User: How does this nanobody sit on its target, an acylphosphatase from Saccharospirillaceae?

Target: MLCMKAWVYGKVQGVGYRMYCRKRARELGVAGYAQNLPDGRVEVLMYGEEDALSAMIDSLHEGPRFSQVLGVDVERVSTGETPPQGFMTG

Starting design: QVQLVESGGGLVQAGDSLTLSCAASGRTDTLLVMGWFRQHPGKEREFVASIKIYGGTTYYADSVKGRFTISRDDVKNMVYLQMNSLKPEDTAVYYCAASRSSIGVRDVNAFDYWGQGTQVTVSS

Structure prediction before any mutation:
């Protein structure tokens, strides 16, 4: 299991991006969250198996139909003491 | 940021094998793909092979499939290119490259970081 954070920028708020992330995460068995940031980015926390995270990251670069993803910055992070159990949107 | 250092190039005979190595250092946790490109004299860099850092999926140019193998040691932050059954047309400068994007795994323009290159010369 790996934990990663991503910051997605471009036309990614108000276009269904967070719901897209939740749908893909549920399909892949990835826990975490997708949250709109005040600066217009979407922050995505991803916890799951390495193969599932690889597929999730690919989906972040694509985004839903009306989005325009200009980039995705990733880094590895620690889960802390309690890993996420589901995938939430905020 | 990220530094890439290639090693293992040299002069070999047709039919020989050679292993190239690439050591990555710096902010390597931001990388999603690593790979190899090559540049023949007077030509543009061309894709050789790449590997996704997570999941380990590999990609190869048609010209090297079955002869070359890319692999990674994530503990050492190393990527290797095993080159078997070398031909004179494999003569080129080989570049290690890395990308922060998981898209365009074969596209030279998708790679953000580059090594300085290592010469491979295959004599007939």
């Amino acid at each position: 299991m790996l934990c990663m954070k991503a910051w997605v920028y471009g036309k990614v708020q108000g276009v269904g991006y967070r719901m897209y992330c939740r749908k893909r995460a549920r399909e892949l068995g990835v826990a975490g969250y997708a949250q709109n940031l005040p600066d217009g980015r979407v922050e995505v926390l991803m916890y799951g198996e390495e193969d599932a995270l690889s597929a999730m990251i690919d989906s972040l670069h694509e985004g839903p139909r009306f989005s325009q993803v200009l980039g995705v910055d990733v880094e590895r992070v620690s889960t802390g003491e309690t890993p996420p159990q589901g995938f939430m949107t905020g | 940021q990220v530094q890439l250092v290639e090693s293992g190039g040299g002069l070999v005979q047709a039919g020989d094998s050679l292993t190239l190595s690439c050591a990555a250092s710096g902010r390597t946790d931001t990388l999603l793909v690593m790979g190899w490109f090559r540049q023949h004299p007077g030509k543009e860099r061309e894709f050789v092979a790449s590997i996704k850092i997570y999941g380990g999926t590999t990609y190869y140019a048609d010209s090297v499939k079955g002869r070359f193998t890319i692999s990674r040691d994530d503990v050492k932050n190393m990527v290797y290119l095993q080159m078997n059954s070398l031909k004179p047309e494999d003569t080129a400068v080989y570049y290690c490259a890395a990308s922060r994007s998981s898209i365009g795994v074969r596209d030279v323009n998708a790679f953000d970081y580059w090594g300085q290159g290592t010469q491979v010369t295959v004599s007939s």

Reply: Every structure and change in binding here is computed, not measured. Numbering runs sequentially along each chain, without an antibody scheme.

The binder covers a helix and the neighbouring strands, a largely acidic surface. Its Arg27, Lys52 and Arg100 form salt bridges with target Glu75, Asp58 and Asp73, respectively. In CDR2, Tyr54 nestles among target Leu2, Met4, Glu50, Ser54 and Arg76. CDR1's Leu32 rests against target Ile57 and Val74, while CDR3's Ser102 and Ile103 meet target His61.

User: After S99K/S102A/D112E, does the binder attach better?

Reply: No, it is predicted to attach far less well. Binder Ser102 hydrogen-bonds to target Asp58 and His61, which alanine's side chain cannot do, whereas Ser99 and Asp112, also in CDR3, make no lasting contact. The variant has no reliable pose. The missing hydroxyl is a plausible cause, but this round cannot separate the edits.

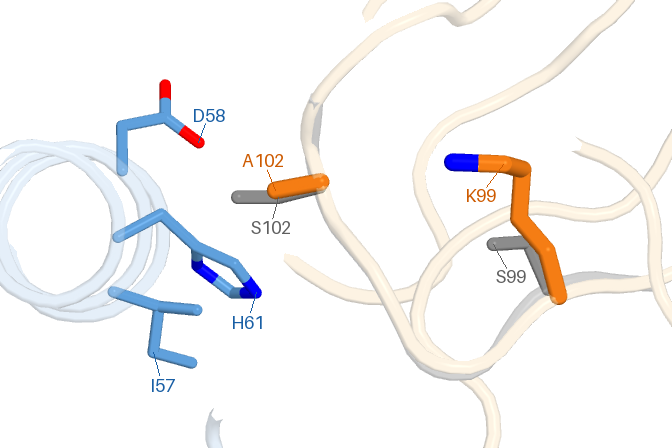
S102A and S99K with target Ile57, Asp58 and His61, showing old side chains in gray, new ones in orange and target residues in blue. Dashes in these pictures mark polar contacts in a single prediction; the text goes by what most predictions agree on, which may be fewer bonds.

User: Is S102D affinity-enhancing, affinity-reducing or neutral?

Reply: Strongly affinity-reducing, by prediction. Serine's neutral hydroxyl gives way to a negative charge beside target Asp58, and no convincing pose emerges. Repulsion between the two acids is a likely reason.

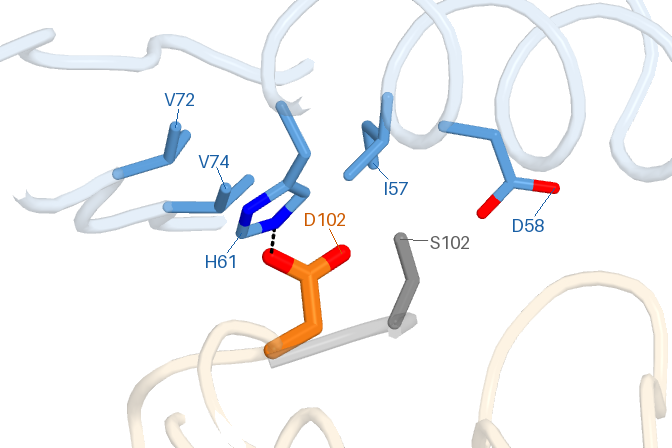
S102D with target Ile57, Asp58, His61, Val72 and Val74.

User: What does G55S do to the strength of the complex?

Reply: It greatly weakens the modelled complex. CDR2's Gly55 makes a backbone hydrogen bond to target Glu50, and with serine the binder's placement becomes uncertain. A side chain may crowd the helix or disfavour a backbone shape that glycine adopts easily.

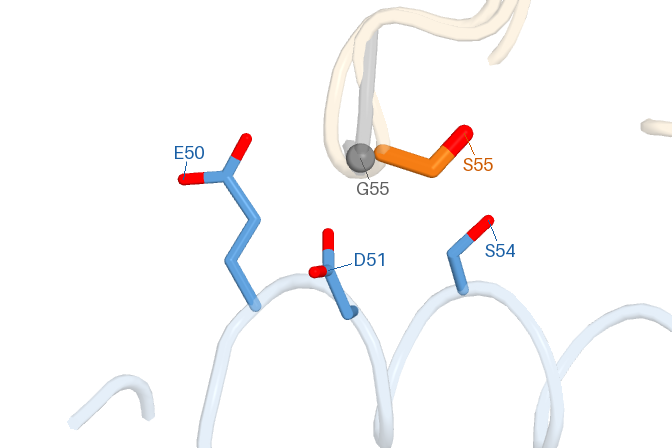
G55S laid onto the earlier pose, with target Glu50, Asp51 and Ser54.

User: What's the binding outcome of I103R?

Reply: A predicted improvement, making this the incumbent, the best design so far and the base for further edits. Binder Ile103 simply leans on target His61. Arginine keeps that contact and adds a hydrogen bond to the histidine's backbone, so its long stem and polar tip both seem useful. Elsewhere, binder Ser102 gains a backbone hydrogen bond to His61, and binder Asp29 bonds to the backbone of target Arg76.

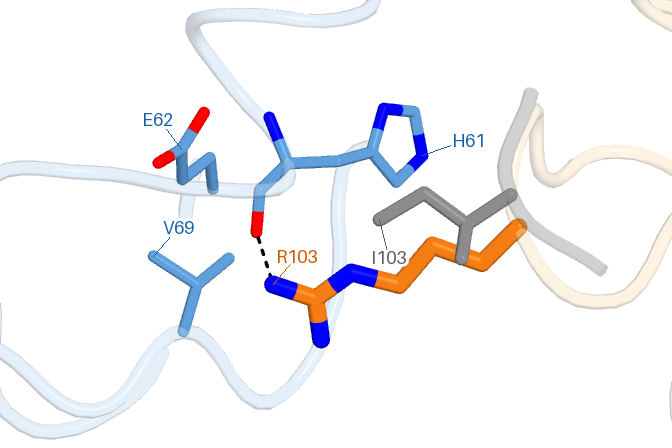
I103R with target His61, Glu62 and Val69.

User: Does Y54W weaken or strengthen binding?

Reply: It weakens predicted binding sharply. The incumbent's Tyr54 fits against target Leu2, Met4, Glu50 and Ser54, with a hydrogen bond to Arg76 and a backbone one to Ser54. Tryptophan yields no trustworthy pose. It is still aromatic, but its different shape and lack of a hydroxyl may spoil the fit.

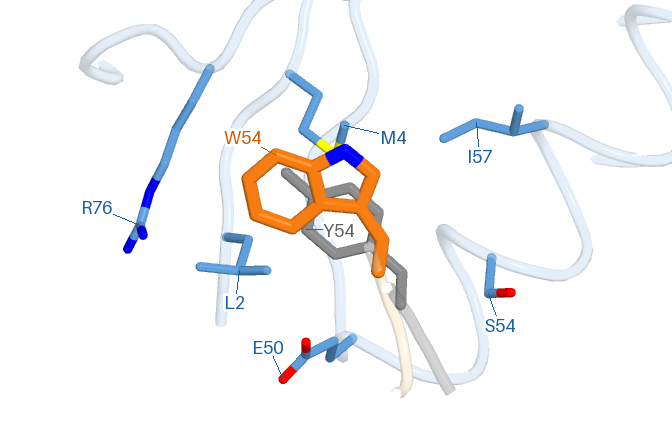
Y54W with target Leu2, Met4, Glu50, Ser54 and Arg76.

User: In what direction, if any, would Y54N move binding?

Reply: Steeply downward, as computed, with no dependable pose. Asparagine can form hydrogen bonds, but it is probably too short and polar to replace the ring against target Leu2 and Met4.

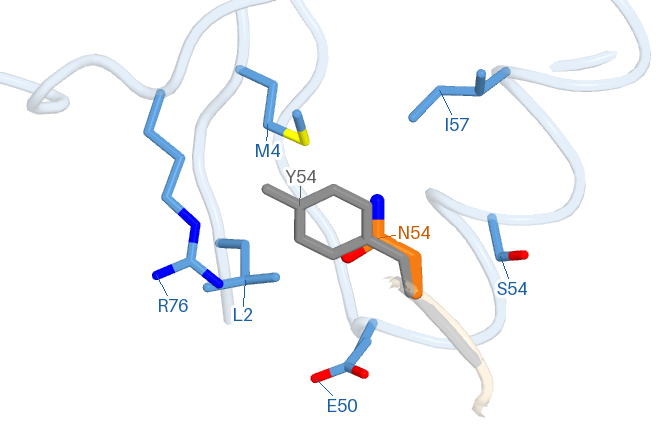
Y54N laid onto the earlier pose, with target Leu2, Met4, Glu50, Ser54 and Arg76.

User: Does the binder attach better with D29S/T30S/R103I?

Reply: No, it is expected to attach much less well. In CDR1, Ser29 gives up aspartate's contacts with target Arg76 and only grazes Val74, as binder position 30 does before and after. Binder Ile103 still touches target His61 but loses the hydrogen bond. The binder also loses Arg27's salt bridge, along with Tyr54's packing against target Ser54 and bond to Arg76. Undoing I103R probably contributes, though the shares are unknown.

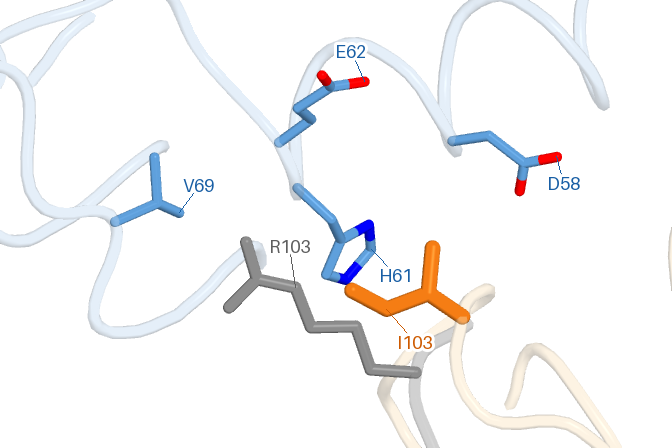
R103I with target Asp58, His61, Glu62 and Val69.

User: How would you classify R103W for affinity?

Reply: Strongly affinity-reducing in the prediction. Tryptophan lies against target His61 and Glu62 but lacks arginine's bond to the His61 backbone. Binder Asp29 lets go of target Arg76, and binder Ser102 loses its backbone bond to His61. Bulk apparently cannot replace the polar contact.

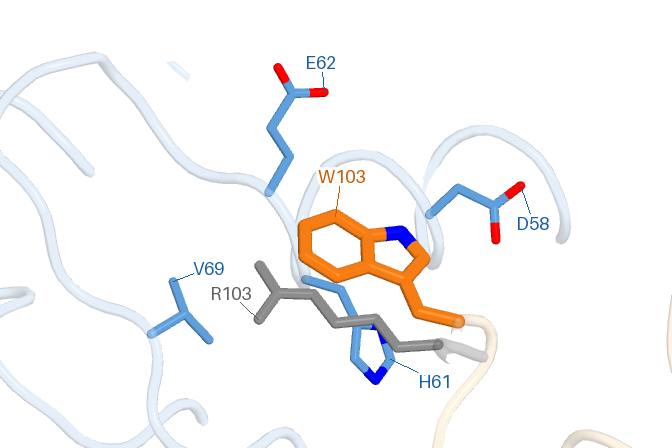
R103W with target Asp58, His61, Glu62 and Val69.

User: What does Y54T do to the complex's strength?

Reply: It is predicted to weaken it greatly, and the binder finds no clear placement. Threonine retains a hydroxyl, but its short, branched side chain probably cannot cover target Leu2 and Met4 or reach Arg76 as tyrosine does.

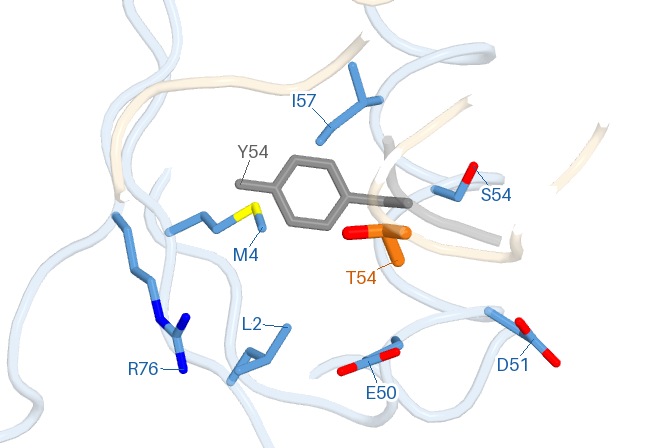
Y54T with target Leu2, Met4, Glu50, Ser54 and Arg76.

User: What's the outcome for binding with D29V?

Reply: A large computed reduction. Binder Asp29 sits near target Glu75, a like charge, so removing it might look helpful. Yet it also touches target Arg76 and hydrogen-bonds to its backbone, while valine holds no stable contact. Binder Arg27 again loses its salt bridge, and Tyr54 its packing against target Ser54 and bond to Arg76. The aspartate may therefore steady this whole edge of the interface.

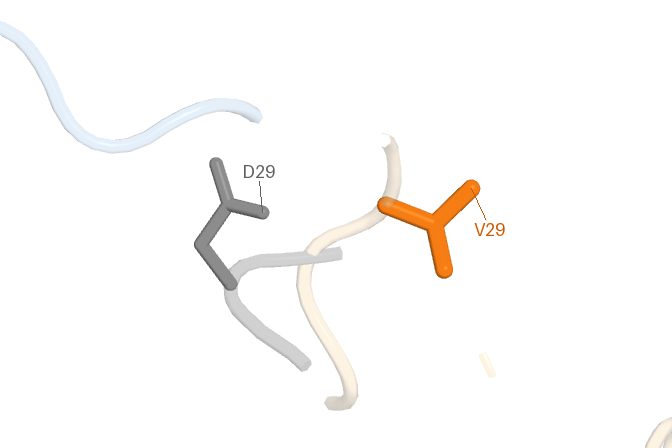
D29V with the old binder laid onto the new pose and no target residue near enough to draw.

User: Does S102R weaken or strengthen binding?

Reply: It strengthens modelled binding and joins I103R in the incumbent. Serine hydrogen-bonds to target Asp58 and His61. Arginine forms a salt bridge with Asp58, lies along Ile57 and His61, and bonds to both the side chain and backbone of target Ser54, while keeping the backbone bond to His61. A long, positive residue seems well matched to this acidic helix, where aspartate fares badly. Binder Arg72 also gains a salt bridge with target Glu50, and binder Arg103 a bond to the backbone of target Val69.

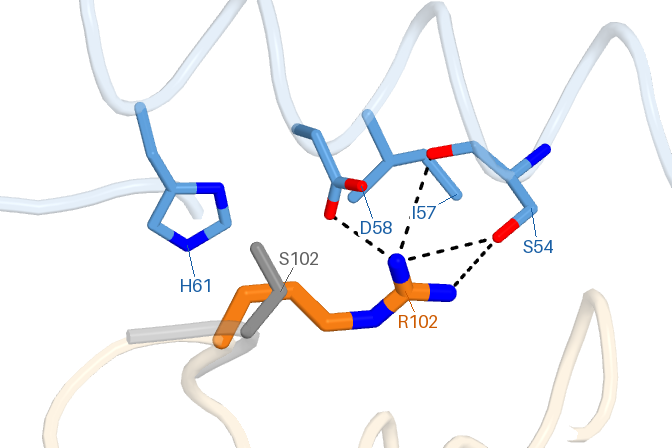
S102R with target Ser54, Ile57, Asp58 and His61.

User: Which way, if any, would R27I/G55F/S101Y move binding?

Reply: Far downward, by prediction, leaving no credible pose. Binder Ile27 cannot keep arginine's salt bridge with target Glu75. Phe55 adds a ring where glycine approaches target Glu50, and Tyr101 enlarges a binder residue that only brushes target His61. G55S makes position 55 a suspect, but no edit is isolated here.

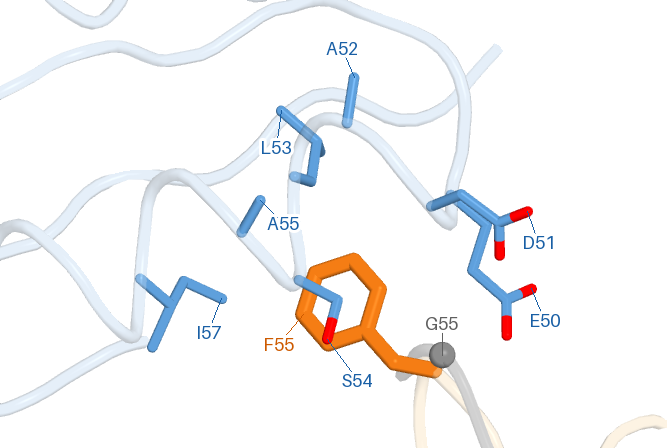
G55F laid onto the earlier pose, with target Glu50, Asp51, Ser54 and their neighbours.

User: Does the binder attach better after G104R?

Reply: No, it is predicted to attach less well. Neither residue makes a persistent target contact from this CDR3 position, and binder Arg102 loses its bond to the backbone of target Ser54. Replacing glycine may disturb the loop while adding a charge that finds no partner.

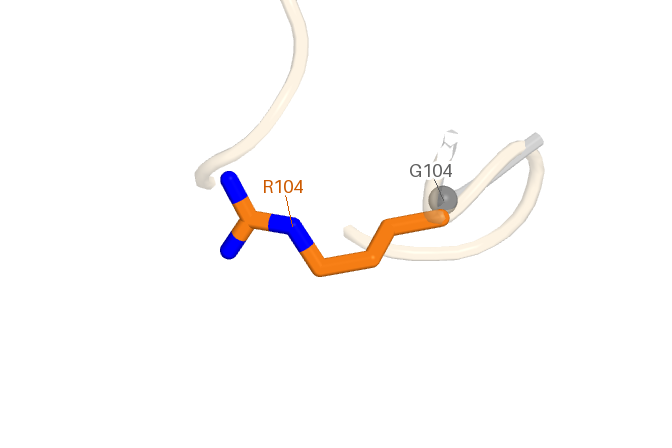
G104R, with no target residue near enough to draw.

User: Is R103T affinity-enhancing, affinity-reducing or neutral?

Reply: Markedly affinity-reducing, as modelled. Threonine still rests on target His61, but arginine's hydrogen bonds to the backbones of His61 and Val69 disappear, presumably because threonine lacks the reach.

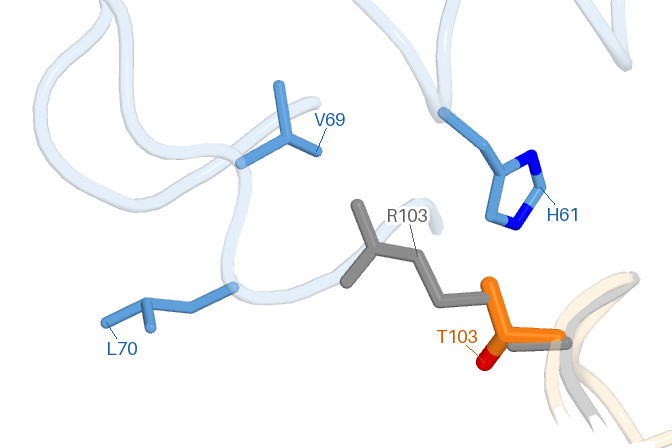
R103T with target His61, Val69 and Leu70.

User: What does S99L/D107N/F111Y do to the strength of the complex?

Reply: It strengthens the predicted complex, and all three edits enter the incumbent. None of these CDR3 positions touches the target consistently before or after, so the contacts do not explain the gain. An effect on loop shape is possible, but no single edit can be credited.

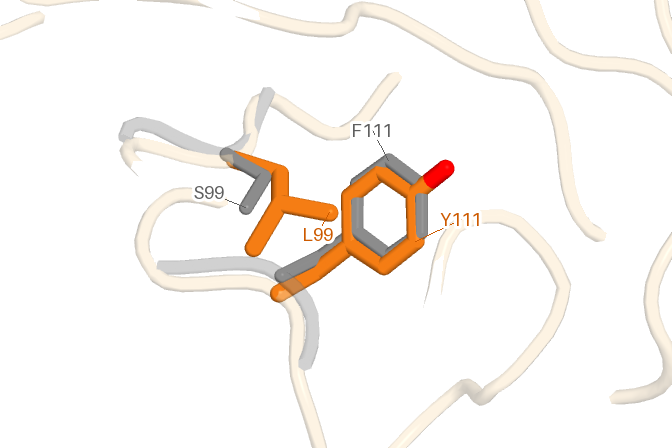
S99L and F111Y, with no target residue near enough to draw.

User: What's the binding outcome of G55A?

Reply: A large predicted reduction. The incumbent's Gly55 makes its backbone bond to target Glu50, whereas the alanine variant cannot be placed with confidence. Together with G55S, this suggests that even a methyl group is too much for the available space or backbone shape.

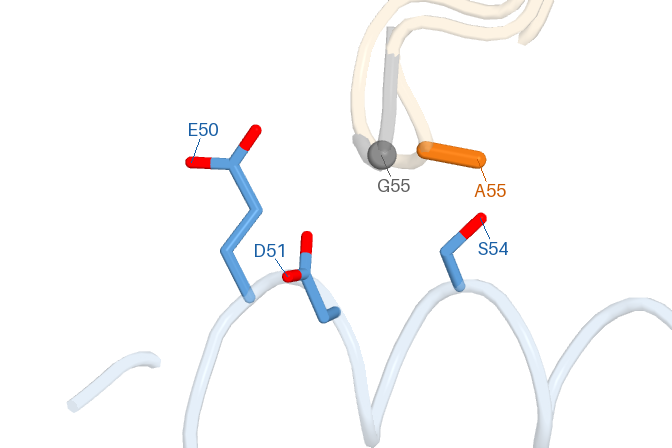
G55A laid onto the earlier pose, with target Glu50, Asp51 and Ser54.

User: Which design comes out best overall?

Reply: The one carrying S99L/S102R/I103R/D107N/F111Y. Its predicted binding is far better than the starting design's, and its interface is modelled with confidence.

Final design: QVQLVESGGGLVQAGDSLTLSCAASGRTDTLLVMGWFRQHPGKEREFVASIKIYGGTTYYADSVKGRFTISRDDVKNMVYLQMNSLKPEDTAVYYCAALRSRRGVRNVNAYDYWGQGTQVTVSS

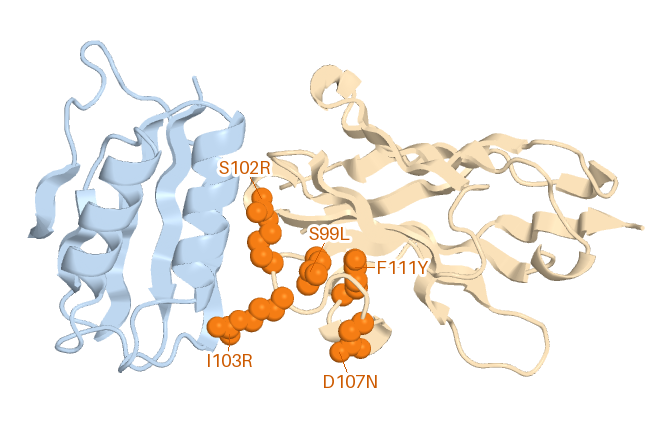
The final complex, with the target pale blue, the binder pale orange and side chains that differ from the start as orange spheres.

User: What does this target want from a binder?

Reply: The predictions favor arginine at binder positions 102 and 103, one pairing with target Asp58 along the helix, the other reaching the backbones of His61 and Val69. They favor keeping binder Tyr54 for its combination of ring and hydroxyl, Gly55 beside target Glu50, and Asp29 against target Arg76. The binder's Arg27, Lys52 and Arg100 supply salt bridges and Leu32 a hydrophobic contact, though none is tested alone. Leu99, Asn107 and Tyr111 are supported only as a set.

They disfavor a side chain at 55, tryptophan or small polar residues at 54, valine at 29, an acid at 102, and residues at 103 that pack without hydrogen bonding. Added positive charge appears to help where it reaches a partner on the target, which arginine at 104 does not.